# Shaping a Minibinder Against tRNA-Specific Adenosine Deaminase

The starting design is a helical minibinder of 94 residues that lies across the N-terminal helix of its target, tRNA-specific adenosine deaminase from Pseudomonadota.

Starting design: SFKYLHFFVLTIAALAPDLKEEAEEIGDRTRKKMEEYRKKFPNADEVYERLMEEMKRKAIKEIVADKSLSDKERIKKALELLKEFDKLVEKAFQ

Target: MGINDAFWMAQAYEFALKAKEQGEVPVGAVLVADDNVTLLGQGWNQVIQTNDPCAHAELIAIRAAATRLHNYRLLNTTLYVTLEPCSMCAGALIHARIARLVFATRDFKAGAAGSVYNLLQGYPLNHQVQIDEGIMQQPCATLLADFFKNRR

Backbone model:
């Protein structure tokens, strides 16, 4: 992983801060085209404000990109997300046929890209996703930890 | 926001330890300037955010999109953008 991945993860982090400002769990995501320069979609966690249990950053980013491209298959794209995807989002990444997932910090309670299980890299899957992790890990972990410490 | 600048500095520092002290110094200098400008100028945060968006667009165009650059060259250009941003912030409030 190089500085280009850092640029995109930093932008995902800014969307996580937007979620925090709105009282949401601070998770942000961006989906980038195969040219590594085109932002196809972005999202941040919105489950509380929209009353939608599926309004995770990853799904919002994927839906925005699919609408922009007029195609639900998002081949050769890279998703940058500040927190390891849960099982719902991991399944969505497979359906979207993304090529690469980059996440900053692990989710030890619900992570489906290596922590609790790995739904993205199994032999029975019709599509497998390359996984990279750890860029901006500490800042993203601190953001989440601070958010949960401040809850009553 | 200042947090994007901070993570950009941390990324350079992690990927190029020989540039760590310089990147941290530049980032700290910009942050301290903005803390002072926020006391004097009601629109300080608006100006900062506009300059930051310009920096992001320039970084994408000149560093990320340029496939001819090595990783070392990308990191050096990122440091030069930090220096340029620091100067633009100072100039905007003079």

Every structure here is computed, and every statement about binding is a prediction drawn from a modelled interface, not a measurement.

The binder's opening loop rests K3 on target L17, and Y4 on target A10 and E14. Its first helix sets F7 against target Y13, M136 and P139, while binder F8, T11 and L15 meet target F7, A6 and I3, respectively. The third helix covers target N4, F7 and V37 and supplies K56 for a salt bridge with target E14. The fourth helix reaches target I3 and N4.

Each mutant is made from, and compared with, the current lead, meaning the best design up to that point.

## The start of the first helix

Changing F to L at position 7 of the binder is predicted to diminish binding. The phenylalanine lies against target Y13, M136 and P139, whereas the leucine mutant cannot be placed reliably on the target. There are therefore no new contacts to explain the result, and the starting design remains the lead.

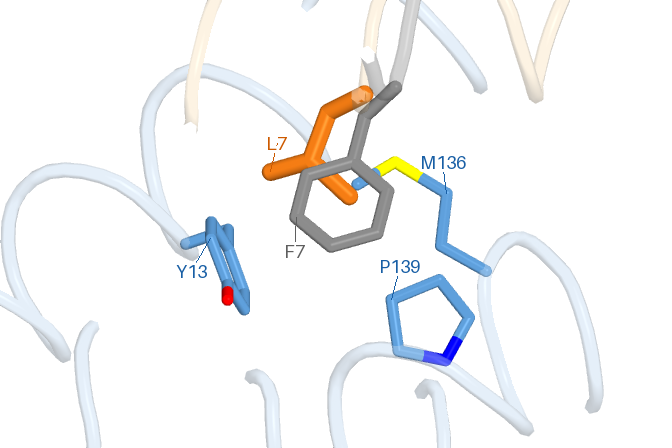
F to L at position 7, with the old side chain in gray, the new one in orange and target Y13, M136 and P139 in blue. Each close-up shows one of several predicted models, with close polar atoms joined by dashes; the description keeps to bonds found in a majority of the models.

With F to P at position 7, the modelled interface improves. Proline touches target A10 in place of the phenylalanine's partners, and the binder shifts. Its T11 reaches target I3, while its K3 and Y4 let go of target L17, A10 and E14. Leucine also removes the aromatic ring, so that alone is an unlikely explanation. Proline restricts the backbone and is often tolerated near the start of a helix, where it may encourage a different seating. This mutant becomes the current lead.

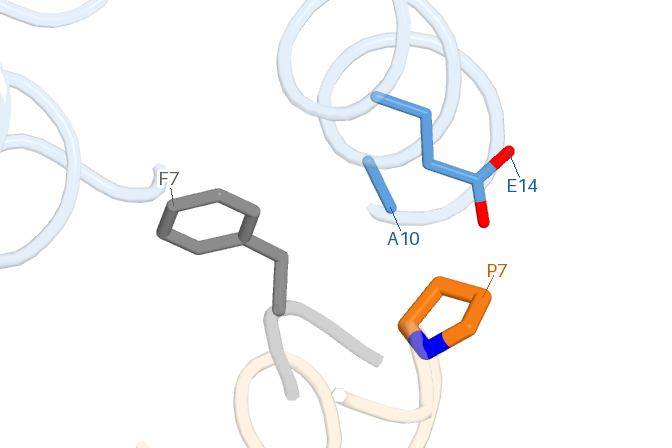
F to P at position 7 near target A10 and E14, with the old binder superimposed on the new pose.

## The third helix and its neighbors

The mutation A to V at position 65 is computed to be strongly unfavorable. Alanine only grazes target V37. Valine makes fuller contact with it, but binder R74 loses a hydrogen bond to target N4. The branched side chain, which suits a helix less well than alanine, may disturb the fit nearby. Alanine stays.

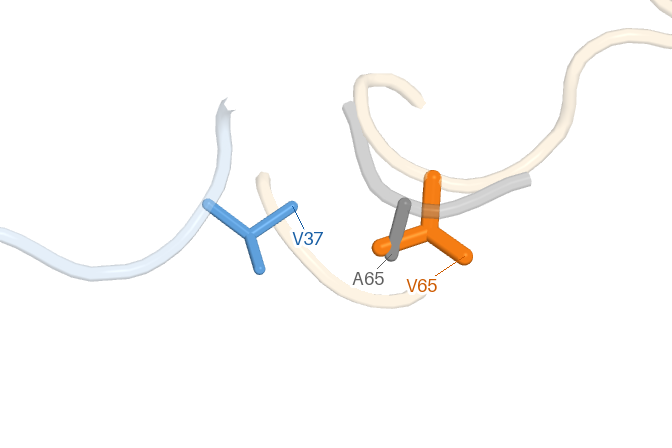
A to V at position 65, beside target V37.

Predicted binding is essentially unchanged by M to R at position 52. Methionine makes only glancing contact with target E14, while arginine lies against it and forms a salt bridge. Binder K56 already pairs with that glutamate, so a second positive charge may have little to add. The mutation is not carried forward.

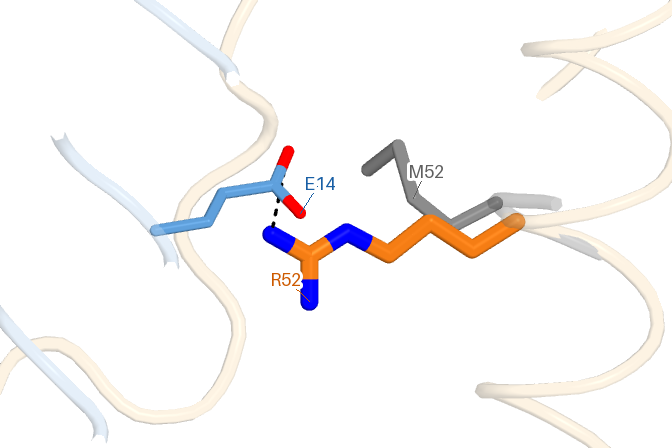
M to R at position 52, beside target E14.

The mutant with V to D at position 64 is predicted to bind far more weakly. Valine nestles against target N4, F7 and V37, with a backbone hydrogen bond to N4. With aspartate, the binder adopts another pose, in which this residue meets target G2 and I3 and hydrogen bonds to the I3 backbone. Burying a charge beside the target's nonpolar F7 and V37 is probably too costly, and the current lead stands.

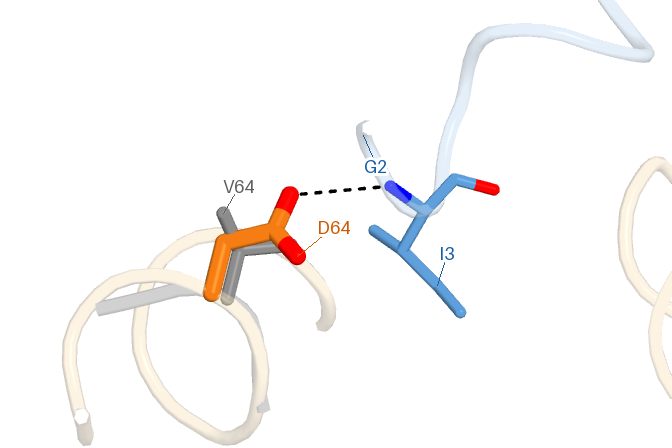
V to D at position 64 near target G2 and I3, with the old binder overlaid on the new pose.

The next mutant combines P to E at position 7, K to H at position 56 and V to Y at position 64, and the modelled interface deteriorates sharply. In the current lead, P7 touches target A10, K56 contacts target Q11 and pairs with E14, and V64 sits among target N4, F7 and V37. All of these sites change at once, and no dependable pose emerges. The loss cannot be assigned to any one mutation, and none is kept.

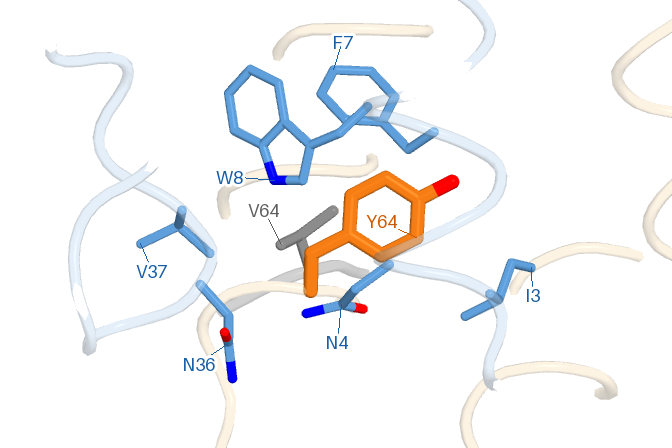
V to Y at position 64, with target I3, N4, F7, W8, N36 and V37.

For F to L at position 2, L to F at position 10 and I to N at position 60 together, the predicted effect is negative. Binder position 2 keeps target L17 and adds L143, and position 10 stays on target M136 and P139. Position 60 still touches target F7 and gains a hydrogen bond to the backbone of target V37. These contacts do not explain the decline. A polar asparagine against an aromatic ring may carry a cost, but that mutation is not tested alone. The current lead is retained.

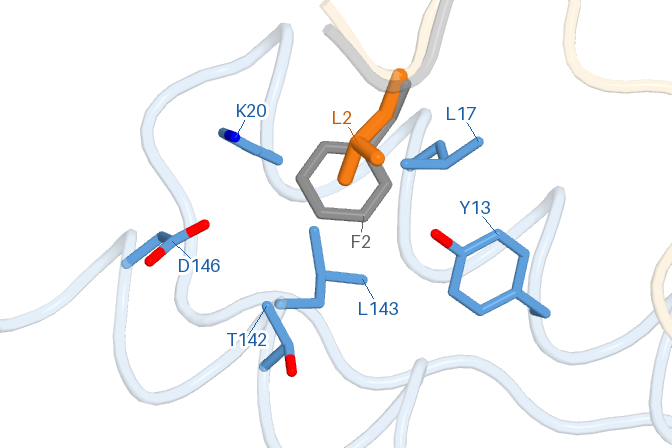
F to L at position 2, with target Y13, L17, K20, T142, L143 and D146.

## Around the target's amino terminus

Changing D to E at position 71 is predicted to boost binding. The aspartate, in the binder's fourth helix, has no consistent contact with the target. Glutamate lies against target G2 and I3 and hydrogen bonds to the I3 backbone. Backbone NH groups at the start of a helix lack partners within it, and the extra methylene probably brings the carboxylate within reach of one. E71 joins P7 in the current lead.

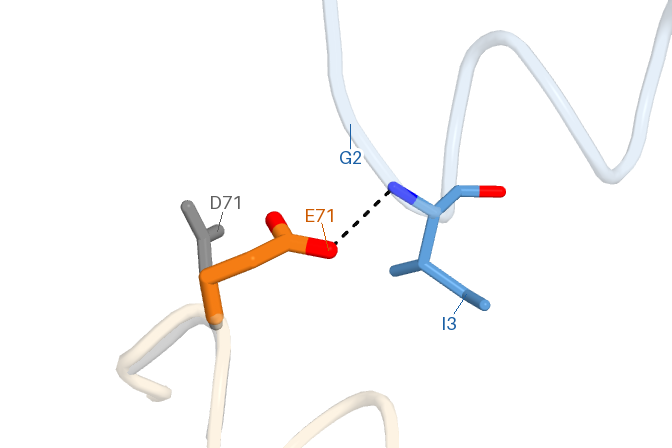
D to E at position 71, beside target G2 and I3.

The modelled interface deteriorates with V to H at position 64. Histidine preserves the contacts with target N4 and F7, including the backbone hydrogen bond, and adds contact with I3 and another hydrogen bond to N4. However, it leaves target V37, and binder R74 loses its own bond to N4. The new polar contact may merely displace an existing one at a site better suited to hydrocarbon. Histidine is not adopted.

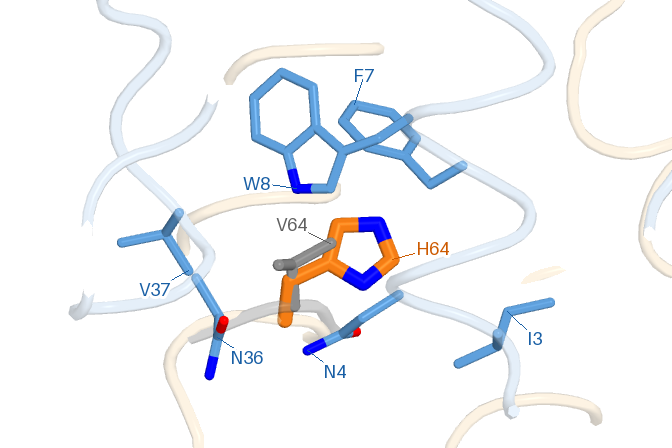
V to H at position 64, among target I3, N4, F7, W8, N36 and V37.

The mutant with V to L at position 64 is predicted to bind more tightly. Leucine keeps the backbone hydrogen bond and the contacts with target N4 and F7, and exchanges target V37 for W8. Elsewhere, binder K56 gains a hydrogen bond to target Q11, and binder I63 meets target I3. Unlike aspartate or histidine, leucine is wholly nonpolar, and its longer reach than valine seems to suit these aromatic residues. This mutant takes over as the current lead.

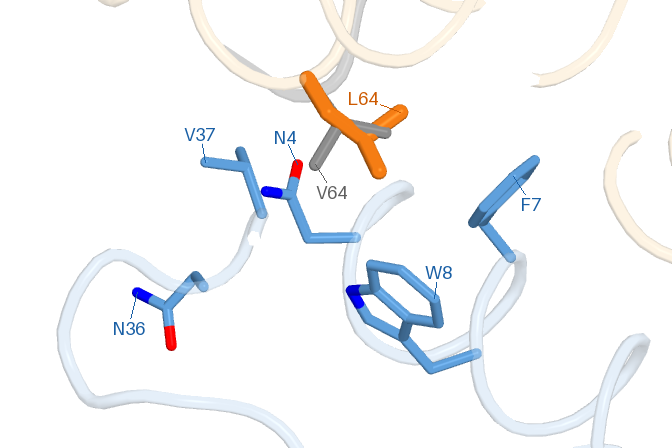
V to L at position 64, among target N4, F7, W8, N36 and V37.

## Both ends of the target helix

Together, F to Y at position 2, L to V at position 5 and A to L at position 78 are computed to be strongly favorable. Tyrosine keeps the phenylalanine's contacts with target L17 and L143, adds K20 and hydrogen bonds to D146. At position 5, leucine rests on target Y13, whereas valine only skims Y13, E14 and L17. At the other end, binder L78 settles on target I3, which alanine scarcely reaches.

Among the accompanying changes, binder T11 trades target I3 for F7, binder I63 loses its packing on I3, and binder A14 meets target I135. The tyrosine hydroxyl and the larger side chain at position 78 are both plausible contributors, but this mutant cannot separate them. All three mutations enter the current lead.

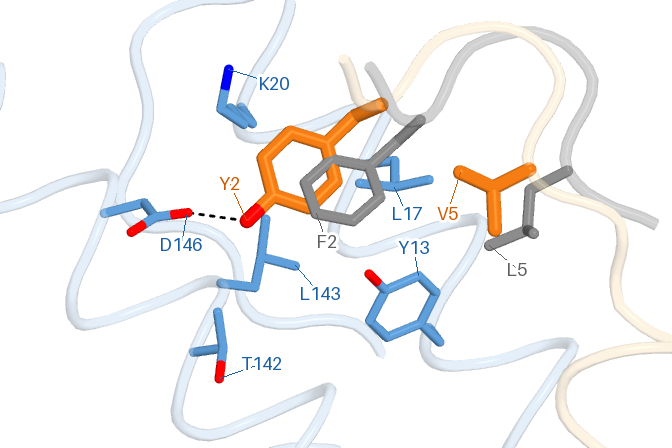
F to Y at position 2 and L to V at position 5, with target Y13, L17, K20, T142, L143 and D146.

Combining L to Y at position 15, A to I at position 59 and I to V at position 63 is predicted to diminish binding. Tyrosine keeps the leucine's contacts with target G2 and I3 but loses A6. Position 59 presses more fully on target F7, and position 63 gives up its faint contact with target I3. Binder V5 gains target Y13, but binder A14 leaves target I135, and binder E71 loses both its packing and its hydrogen bond at target I3. A poorer fit around the target's amino terminus may be responsible, and the set is dropped.

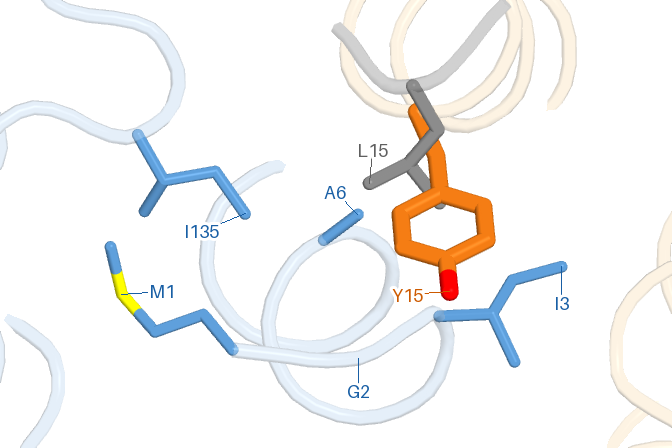
L to Y at position 15, with target M1, G2, I3, A6 and I135.

The predicted effect of T to I at position 11 is neutral. Threonine touches target A6 and F7, and isoleucine extends this to I3 and A10. Binder I63 regains target I3, while binder A14 loses target I135. These changes may offset each other, so broader contact need not mean a better interface. The current lead keeps threonine.

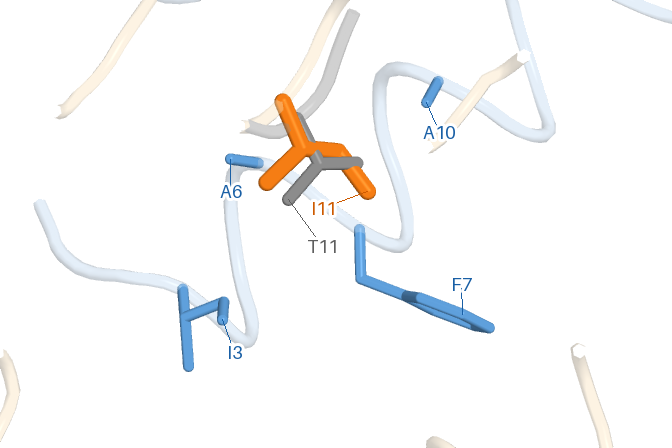
T to I at position 11, facing target I3, A6, F7 and A10.

With Y to N at position 2, the mutant is predicted to bind about as tightly as the current lead. Asparagine stays on target L17 and hydrogen bonds to K20, giving up the tyrosine's contacts with L143 and D146. Binder L10 gains target A10, and binder A14 loses target I135. One polar contact may stand in for another, which cautions against crediting tyrosine alone for the earlier gain. Tyrosine remains in place.

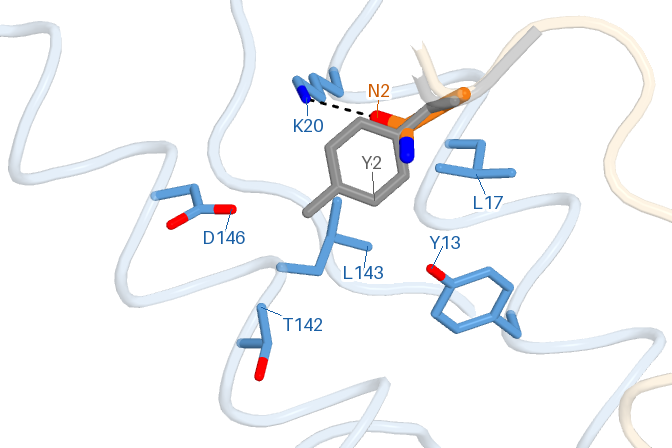
Y to N at position 2, with target Y13, L17, K20, T142, L143 and D146.

## The target's aromatic patch

The mutation L to P at position 64 is predicted to diminish binding greatly. Leucine lies on target N4, F7 and W8, while proline only brushes N4 and lacks the backbone hydrogen bond. Binder L10 again gains target A10 and binder A14 loses I135, but both shifts also occur in the preceding neutral mutant. The likelier cause is local, since proline cannot match leucine's reach and may distort the third helix. Leucine stays.

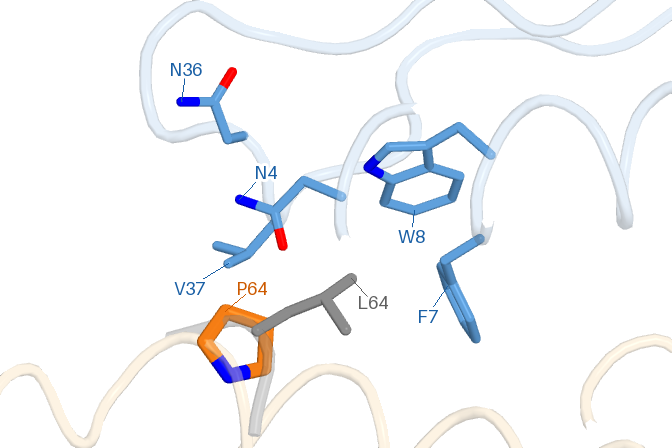
L to P at position 64, among target N4, F7, W8, N36 and V37.

The modelled interface holds about steady with I to L at position 60. Both isomers contact target F7, W8 and V37, although binder L64 loses touch with W8 in the mutant. This site seems to accept either branching pattern in a nonpolar side chain, and the current lead is unchanged.

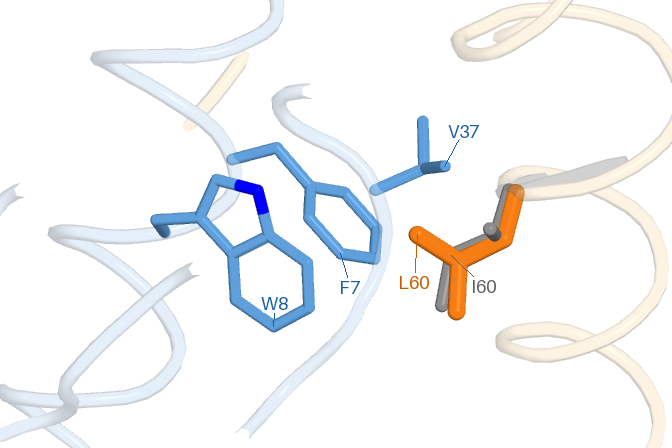
I to L at position 60, facing target F7, W8 and V37.

## The whole interface

The best design overall carries F to Y at position 2, L to V at position 5, F to P at position 7, V to L at position 64, D to E at position 71 and A to L at position 78. Its interface is modelled with confidence, and it is predicted to bind far more tightly than the starting design.

Final design: SYKYVHPFVLTIAALAPDLKEEAEEIGDRTRKKMEEYRKKFPNADEVYERLMEEMKRKAIKEILADKSLSEKERIKKLLELLKEFDKLVEKAFQ

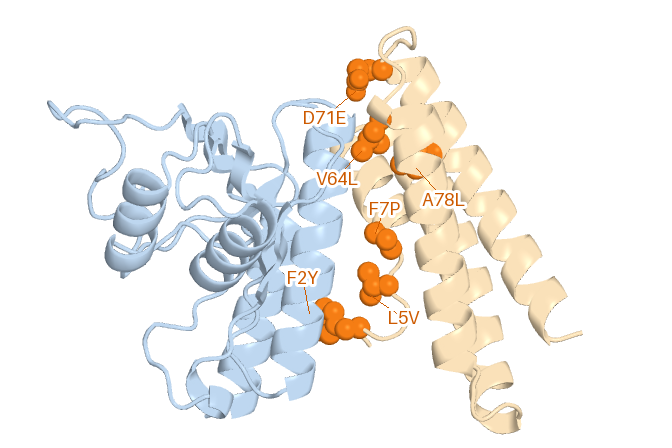
The final complex, with the target in pale blue, the binder in pale orange and the side chains that differ from the start as orange spheres.

The predictions favor a binder that covers target F7, W8 and V37 with aliphatic side chains, using leucine at position 64 and isoleucine or leucine at position 60. Around target I3, the favored design places leucines at positions 15 and 78, with a glutamate at position 71 long enough to reach the backbone. Farther along, binder K56 engages target Q11 and E14, and proline is preferred at position 7. Position 2 accepts tyrosine or asparagine, each touching target L17 and finding a polar partner nearby.

The predictions disfavor aspartate, histidine or proline at binder position 64, valine at position 65 and leucine at position 7. They give no clear reward for a second salt bridge to target E14 or for extra packing from position 11. What they favor is a close nonpolar fit over the target's aromatic patch, with well-placed hydrogen bonds around it.